How does a binder grip a surface that mixes exposed hydrophobic side chains with long, positively charged ones? This site on a methionine–tRNA ligase from Nitrososphaeria sets leucines, valines and isoleucines among arginines and lysines. The first kind favor burial away from water, while the second are costly to bury without a polar partner.

Target sequence (possibly one domain of the enzyme): MSKEVPFEEFSRLDIRIGKIVDAQQIAGSKKLIKLTIDIGGVMKTSVAGIGDNYKPDQLSSKLVAIVTNLKPRKVFGIESEVMILAALDGPNVSILQPDKQVSAGSKVT

Starting binder, a nanobody of 114 residues: QVQLVESGGGLVQVGGSLRLSCVVSGSLFSFSVIGWYRQAPGKRREMVADIDPMGVTNYAGSVKGRFTISRDNAKKTSYLQMNNVKPEDTGVYYCRLELLDSYWGQGTQVTVSS

Co-folded model of the target and the binder:
Amino acid sequence: MSKEVPFEEFSRLDIRIGKIVDAQQIAGSKKLIKLTIDIGGVMKTSVAGIGDNYKPDQLSSKLVAIVTNLKPRKVFGIESEVMILAALDGPNVSILQPDKQVSAGSKVT
Amino acid sequence: QVQLVESGGGLVQVGGSLRLSCVVSGSLFSFSVIGWYRQAPGKRREMVADIDPMGVTNYAGSVKGRFTISRDNAKKTSYLQMNNVKPEDTGVYYCRLELLDSYWGQGTQVTVSS
């Protein structure tokens, strides 16, 4: 079991809802998908290892929870600026979406 | 108080294999990037490999194809499988946990001998 985390540590994360406006398989990788995500008028890139569970055409227009304030990380020559959130259940990867419709850029708490 | 404990270092012959482990406690492990870095005497600490929460990996060119990084989120552990080791792989290997801040382990020595 994990140890408890102080609320102050958790509250430093900026978590929002983004809208996937483009998704492309990364050449040379079956697992990596490049996502362009609208965060309320600002476009950000995410490189996500969800290709075993999603094809790019399934992702366009989907809402997803994202962490926006991590340091960018270069993956396959692409700068990944935000991290999408997903449930990991063995081989199953499921992106987290809001239960009800909300705007891109909405804060997650 | 995030703690990282590396293990598995030691003496290995050229062409041999070692597996390093890093156990993490007291953190948001599931959201964090886990990395392995190494430092040879008189040199700067350099990235060897890292892996994000979804298993997306990066490798330094000098280790690509020989080393494999992995993570077990349930055990809050990262592994670095080192195969076909070379003399230039000698150094102290450090585990790094990164989310908003960076946290480092104390390091484990790997020595490649001919």

Every structure and effect described here comes from a computed prediction of the interface, not from measurement. Numbering is sequential along each chain, without an antibody scheme. Each round mutates the best design so far, called the template, and is compared with it. CDR1, CDR2 and CDR3 are the binder's three recognition loops.

## Round 1

Problem: Binder Val56, in CDR2, rests against target Leu32 and makes a backbone hydrogen bond with target Arg73. What follows from mutating valine 56 to leucine?

Solution: Predicted binding is reduced, and the mutation is dropped. The variant cannot be placed reliably on the target. Leucine may be too long for this spot, or may support the local backbone less well than branched valine.

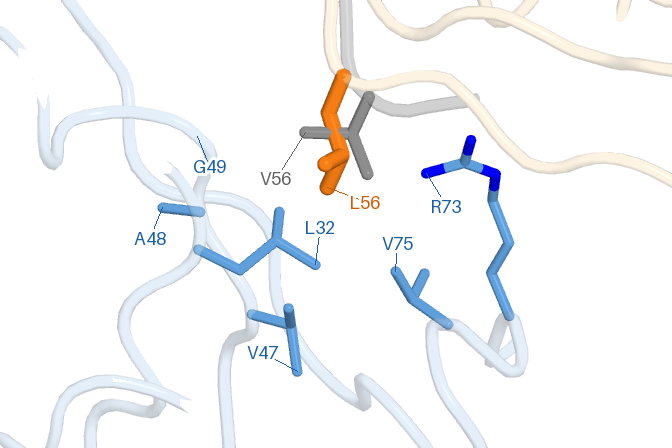
Valine 56 to leucine near target Leu32, Arg73 and Val75, with the old side chain gray, the new one orange and target residues blue. Each close-up shows one of several predicted models, with close polar atoms joined by dashes; only those that persist from model to model count as bonds in the text.

## Round 2

Problem: In the binder, CDR1's Leu28 touches target Val5, and CDR3's Leu100 lies against target Arg12, Leu13 and Asn69. What do leucine 28 to glycine and leucine 100 to phenylalanine do together?

Solution: The pair is expected to hurt and is discarded. No dependable arrangement emerges. Glycine removes a hydrophobic contact and phenylalanine may crowd its neighbors, but either could be responsible.

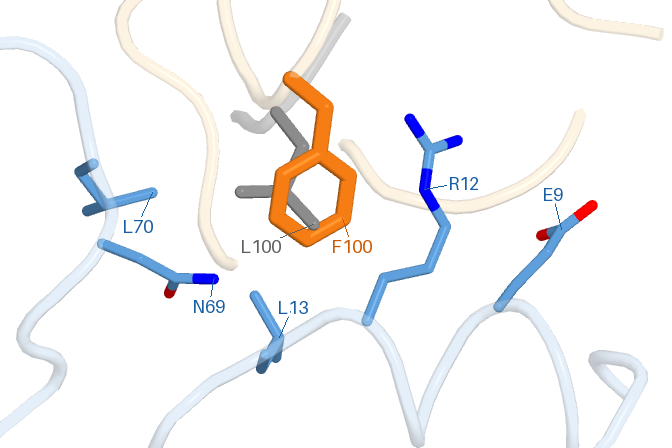
Leucine 100 to phenylalanine among target Glu9, Arg12, Leu13, Asn69 and Leu70.

## Round 3

Problem: Binder Leu99, in CDR3, contacts target Leu13 and Leu70. How does leucine 99 to methionine fare?

Solution: Predicted binding is unchanged, so the template stays. Methionine keeps Leu13 but loses Leu70, suggesting that this side chain's exact hydrophobic fit matters little.

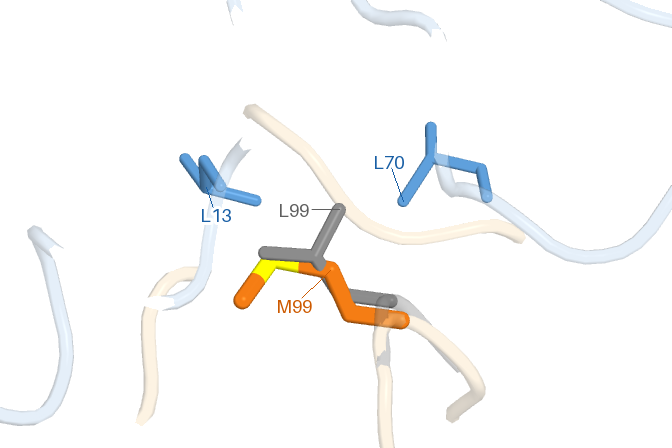
Leucine 99 to methionine beside target Leu13 and Leu70.

## Round 4

Problem: Binder Gly26, in CDR1, only grazes target Lys3. What is the effect of glycine 26 to leucine?

Solution: No real change in binding is predicted, and glycine stays. The leucine merely brushes target Glu9. Binder Leu28 gains contact with Glu9 and binder Ser102 hydrogen-bonds to target Lys71, while binder Leu99 loses target Leu13. These shifts may cancel.

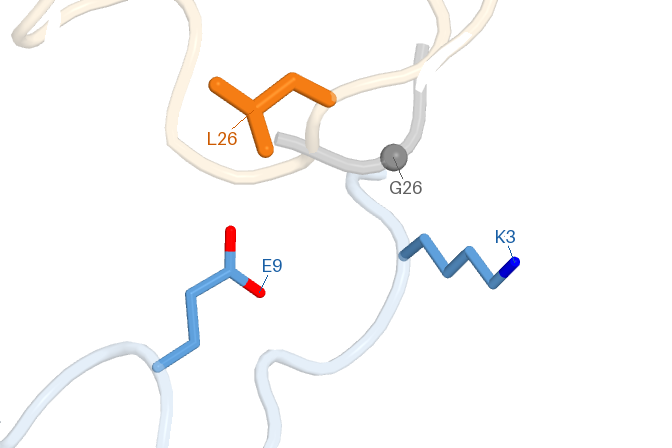
Glycine 26 to leucine near target Lys3 and Glu9.

## Round 5

Problem: Binder Leu99 still sits against target Leu13 and Leu70. What happens with leucine 99 to tryptophan?

Solution: Predicted binding is greatly reduced, and the mutation is rejected. The binder's placement becomes uncertain. Since flexible methionine is tolerated, the large, rigid indole ring probably lacks room.

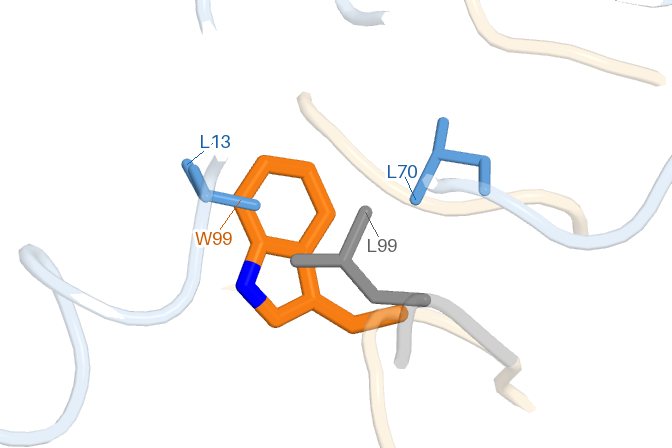
Leucine 99 to tryptophan with target Leu13 and Leu70.

## Round 6

Problem: Binder Gly26 is marginally near target Lys3, and binder Asn58, in CDR2, hydrogen-bonds to the backbone of target Lys74. What comes of glycine 26 to methionine with asparagine 58 to glutamine?

Solution: Predicted binding holds level, and neither is kept. Methionine finds no lasting partner, while glutamine, another amide, preserves the hydrogen bond. Two new contacts, binder Ser27 with target Val5 and binder Ser102 with target Lys71, bring no evident benefit.

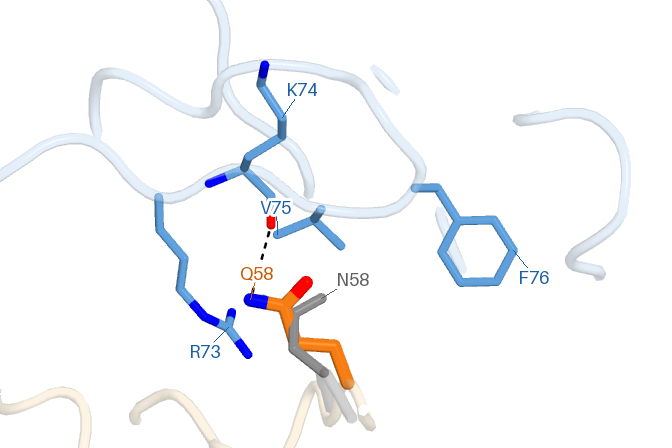
Asparagine 58 to glutamine beside target Arg73, Lys74, Val75 and Phe76.

## Round 7

Problem: Binder Leu99 has two hydrophobic partners, target Leu13 and Leu70. What does leucine 99 to aspartate do?

Solution: The mutation is expected to be neutral and is not adopted. Aspartate only skims target Leu70 and Lys71, while binder Glu98 now lies against Lys71. Position 99 apparently need not be hydrophobic, though the nearby positive charge may offset some lost packing.

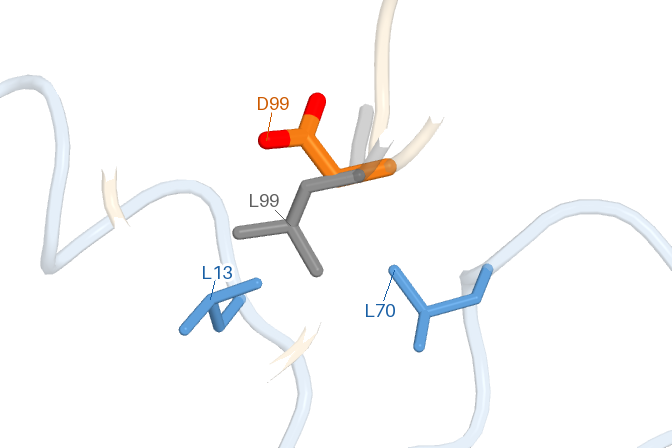
Leucine 99 to aspartate near target Leu13 and Leu70.

## Round 8

Problem: Binder Asp50, in CDR2, forms a salt bridge with target Arg73, and binder Asp101, in CDR3, forms one with target Arg12. How do aspartate 50 to leucine and aspartate 101 to asparagine fare together?

Solution: They are expected to hurt badly, and the template stands. No trustworthy complex is obtained. Removing a countercharge from each of two arginines is the likely cause, though the cost cannot be divided between them.

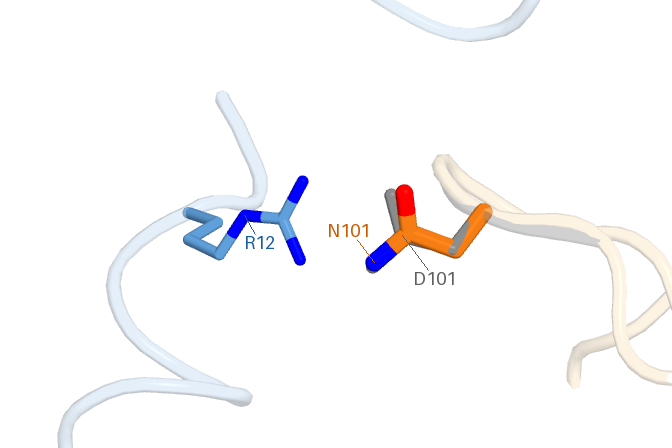
Aspartate 101 to asparagine near target Arg12, laid onto the earlier design's pose.

## Round 9

Problem: Binder Glu98, in CDR3, makes a salt bridge with target Lys71, and binder Leu99 touches target Leu13 and Leu70. What results from glutamate 98 to aspartate with leucine 99 to asparagine?

Solution: Predicted binding is improved, and both enter the template. Asp98 makes only faint contact with Lys71, but Asn99 forms a backbone-to-backbone hydrogen bond with it. Binder Phe31 gains target Val67 and Leu70, binder Leu100 also reaches Leu70, and binder Leu28 leaves target Val5. The smaller residues may let the loops settle closer to the hydrophobic patch, but neither mutation can be credited alone.

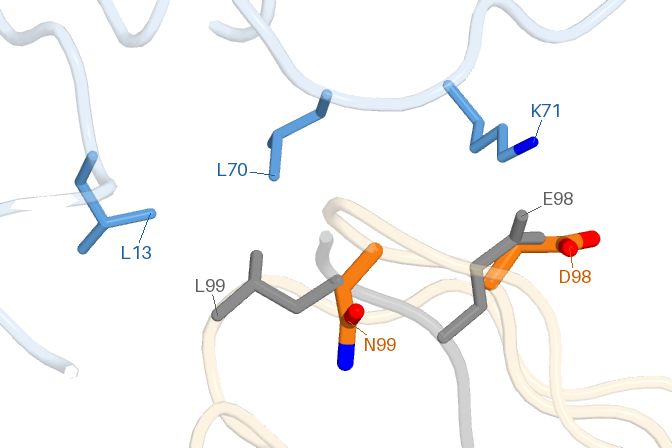
Glutamate 98 to aspartate and leucine 99 to asparagine, with target Leu13, Leu70 and Lys71.

## Round 10

Problem: Binder Asp52, in CDR2, lies against target Arg73 and forms a salt bridge with it. What follows from aspartate 52 to glycine?

Solution: Predicted binding is sharply reduced, so aspartate stays. The variant has no reliable position on the target. Arg73 seems to need this carboxylate even with binder Asp50 present, and glycine may also loosen the loop.

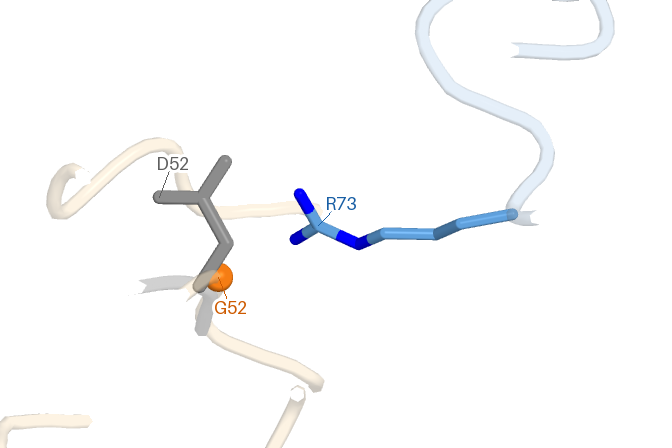
Aspartate 52 to glycine near target Arg73, laid onto the earlier design's pose.

## Round 11

Problem: Binder Val33, in CDR1, touches target Arg73, and binder Asn99 shares a backbone hydrogen bond with target Lys71. What do valine 33 to isoleucine and asparagine 99 to aspartate do?

Solution: Together they are expected to hurt severely and are set aside. Isoleucine still touches Arg73, but Asp99 loses the hydrogen bond and just grazes target Leu70, which binder Phe31 no longer contacts. This may undo the fit gained in round 9, although isoleucine's extra bulk could also be responsible.

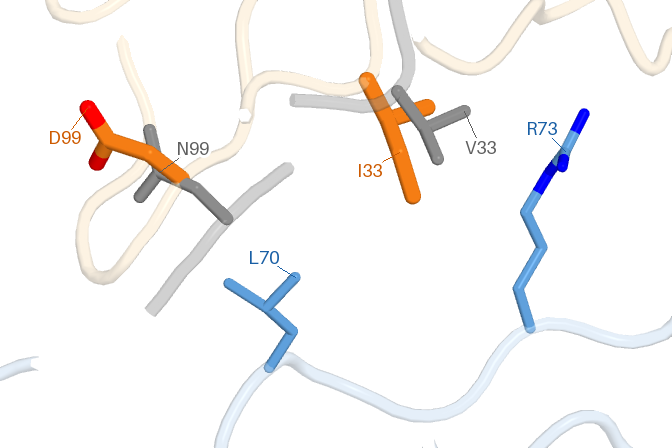
Valine 33 to isoleucine and asparagine 99 to aspartate, with target Leu70 and Arg73.

## Round 12

Problem: Binder Thr57, in CDR2, has only slight contact with target Arg73. How does threonine 57 to aspartate fare?

Solution: Predicted binding is essentially unchanged, and the template keeps threonine. The aspartate is just as peripheral and forms no salt bridge with Arg73.

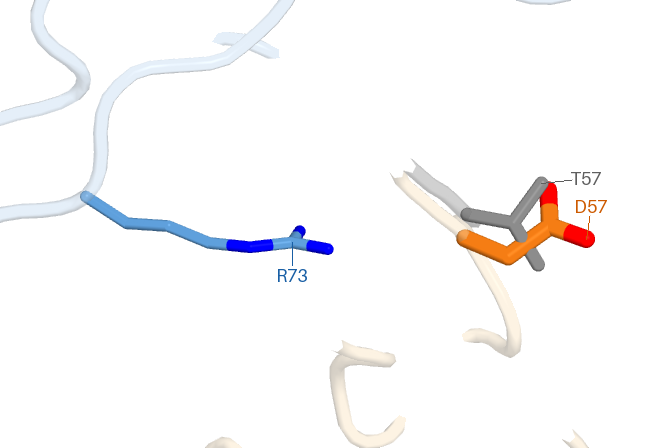
Threonine 57 to aspartate near target Arg73.

## Round 13

Problem: Binder Asn58 hydrogen-bonds to the backbone of target Lys74, while binder Ser102, in CDR3, brushes target Lys71. What is the effect of asparagine 58 to leucine with serine 102 to threonine?

Solution: The pair is expected to help and joins the template. Leu58 trades the hydrogen bond for packing against target Arg73 and Val75, while Thr102 remains marginal. Covering nonpolar surface may be worth more than a hydrogen bond that water can replace, but the leucine is not tested alone.

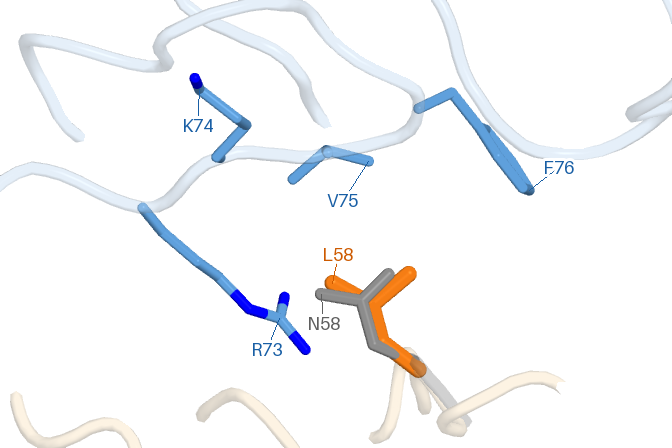
Asparagine 58 to leucine beside target Arg73, Lys74, Val75 and Phe76.

## Round 14

Problem: In the current template, binder Asp98 rests against target Lys71. What happens with aspartate 98 to arginine?

Solution: Predicted binding stays about the same, and aspartate is retained. Arginine still lies along Lys71 and adds a hydrogen bond to the backbone of target Pro72. That bond may offset repulsion, or charge may simply matter little here.

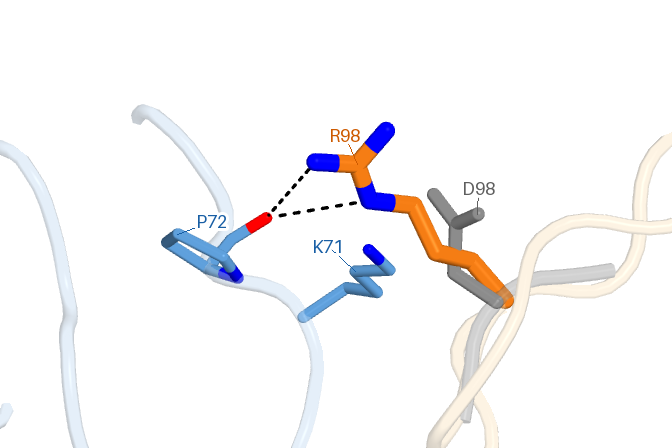
Aspartate 98 to arginine with target Lys71 and Pro72.

## Round 15

Problem: Binder Thr57 lightly touches target Arg73, and the template now carries Leu58 and Thr102. What does threonine 57 to aspartate do in this setting?

Solution: Predicted binding is improved, and the mutation is carried forward. Asp57 itself still hardly meets Arg73, but binder Asp50 gains a backbone hydrogen bond with that arginine, and binder Leu28 reaches target Glu9. The contacts do not clearly explain the difference from round 12; an indirect effect that depends on neighboring residues is plausible.

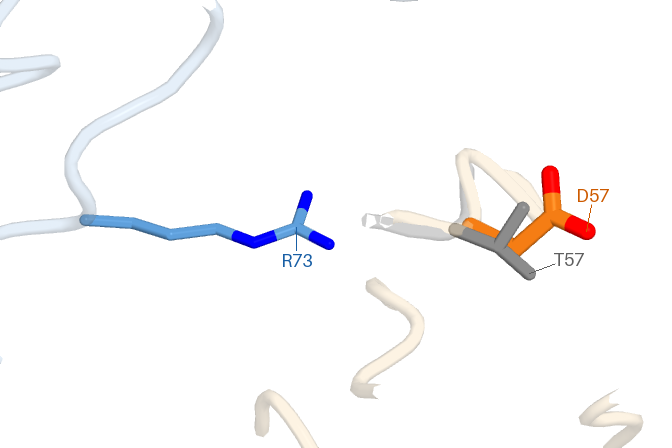
Threonine 57 to aspartate beside target Arg73.

## Round 16

Problem: Binder Phe31, in CDR1, nestles against target Leu13, Val67, Leu70 and Leu85, and binder Asp101 pairs with target Arg12. What comes of phenylalanine 31 to threonine with aspartate 101 to tryptophan?

Solution: A large reduction in binding is predicted, and both are discarded. The variant cannot be positioned with confidence. Threonine probably underfills the hydrophobic patch and tryptophan cannot form the salt bridge, so either could do the damage.

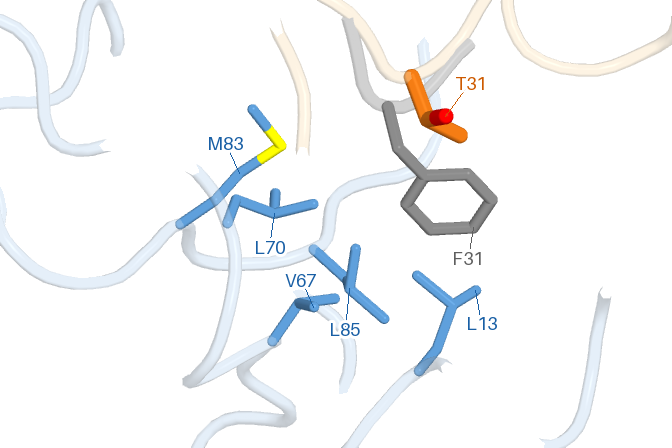
Phenylalanine 31 to threonine among target Leu13, Val67, Leu70, Met83 and Leu85, laid onto the earlier design's pose.

## Round 17

Problem: Binder Asp50 holds target Arg73 through a salt bridge and a backbone hydrogen bond, while binder Gly55, also in CDR2, has no consistent partner. How do aspartate 50 to leucine and glycine 55 to threonine fare?

Solution: Predicted binding is much reduced, leaving the template as it is. Leu50 touches Arg73 without either polar interaction, and Thr55 finds no partner. Binder Val56 loses its hydrogen bond to Arg73, binder Leu58 loses contact with it, and binder Phe31 leaves target Leu70. Losing the charge is a likely cause, consistent with round 8, but replacing glycine could also strain the loop.

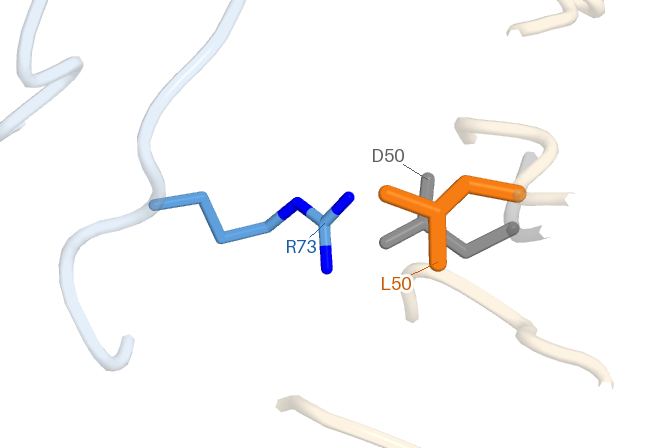
Aspartate 50 to leucine beside target Arg73.

## Round 18

Problem: Binder Phe31 contacts target Leu13, Val67, Leu70 and Leu85. What is the effect of phenylalanine 31 to tyrosine?

Solution: The mutation is expected to hurt greatly and is rejected. Tyrosine keeps Leu13 and Leu85 and picks up target Met83, but loses Val67 and Leu70. Binder Leu28 also leaves target Glu9. The added hydroxyl probably fits poorly in this nonpolar space and displaces the ring.

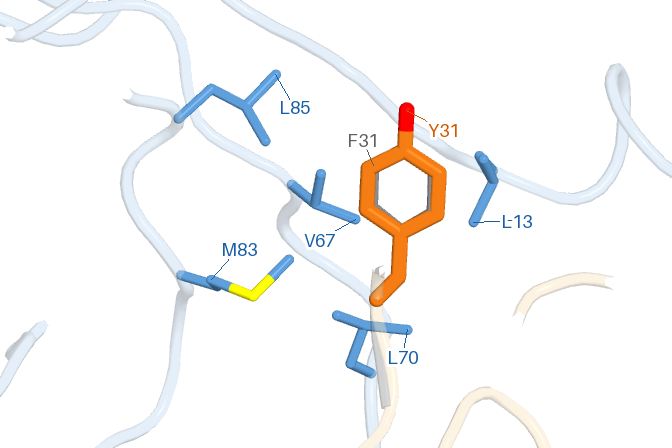
Phenylalanine 31 to tyrosine among target Leu13, Val67, Leu70, Met83 and Leu85.

## The resulting design

The best design is the template from round 15, with a confidently modelled interface and predicted binding far above that of the start. It carries threonine 57 to aspartate, asparagine 58 to leucine, glutamate 98 to aspartate, leucine 99 to asparagine and serine 102 to threonine.

Final sequence: QVQLVESGGGLVQVGGSLRLSCVVSGSLFSFSVIGWYRQAPGKRREMVADIDPMGVDLYAGSVKGRFTISRDNAKKTSYLQMNNVKPEDTGVYYCRLDNLDTYWGQGTQVTVSS

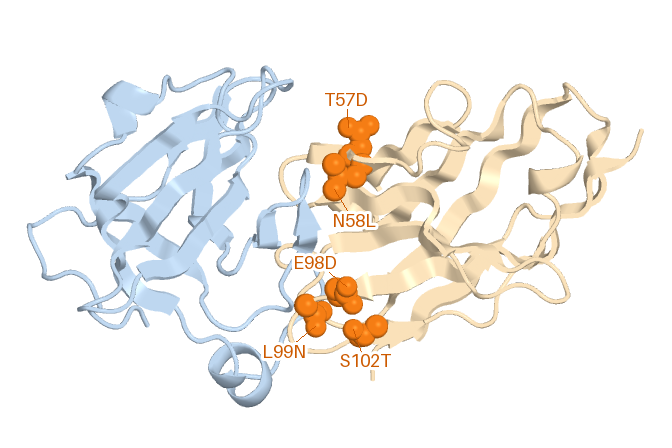
The whole final complex, with the target pale blue, the binder pale orange and side chains that differ from the start as orange spheres.

## What the target wants

The predictions favor acidic partners for the target's arginines. Binder Asp50 and Asp52 both pair with target Arg73, supported by binder Val33, Val56 and Leu58, and binder Asp101 pairs with target Arg12. The evidence is clearest for Asp52, since the other two aspartates are changed only alongside another mutation. An acid at binder position 57 is favored once Leu58 and Thr102 are present.

They also favor closely fitted nonpolar side chains. Binder Phe31 covers target Leu13, Val67, Leu70 and Leu85, with binder Leu100 sharing Leu13 and Leu70. Binder Leu58 reaches target Val75 and Phe76. Binder Pro53 contacts target Met83, and binder Met54 contacts target Gly49, Ile50 and Ile84, though neither is varied.

Near target Lys71, the favored arrangement is a compact Asn99 making a backbone hydrogen bond, with either charge tolerated at binder position 98. Hydrophobic additions at position 26 offer no evident gain. The predictions argue against removing the arginines' acidic partners, adding a hydroxyl to the ring at 31, lengthening Val56 to leucine, or placing tryptophan at 99.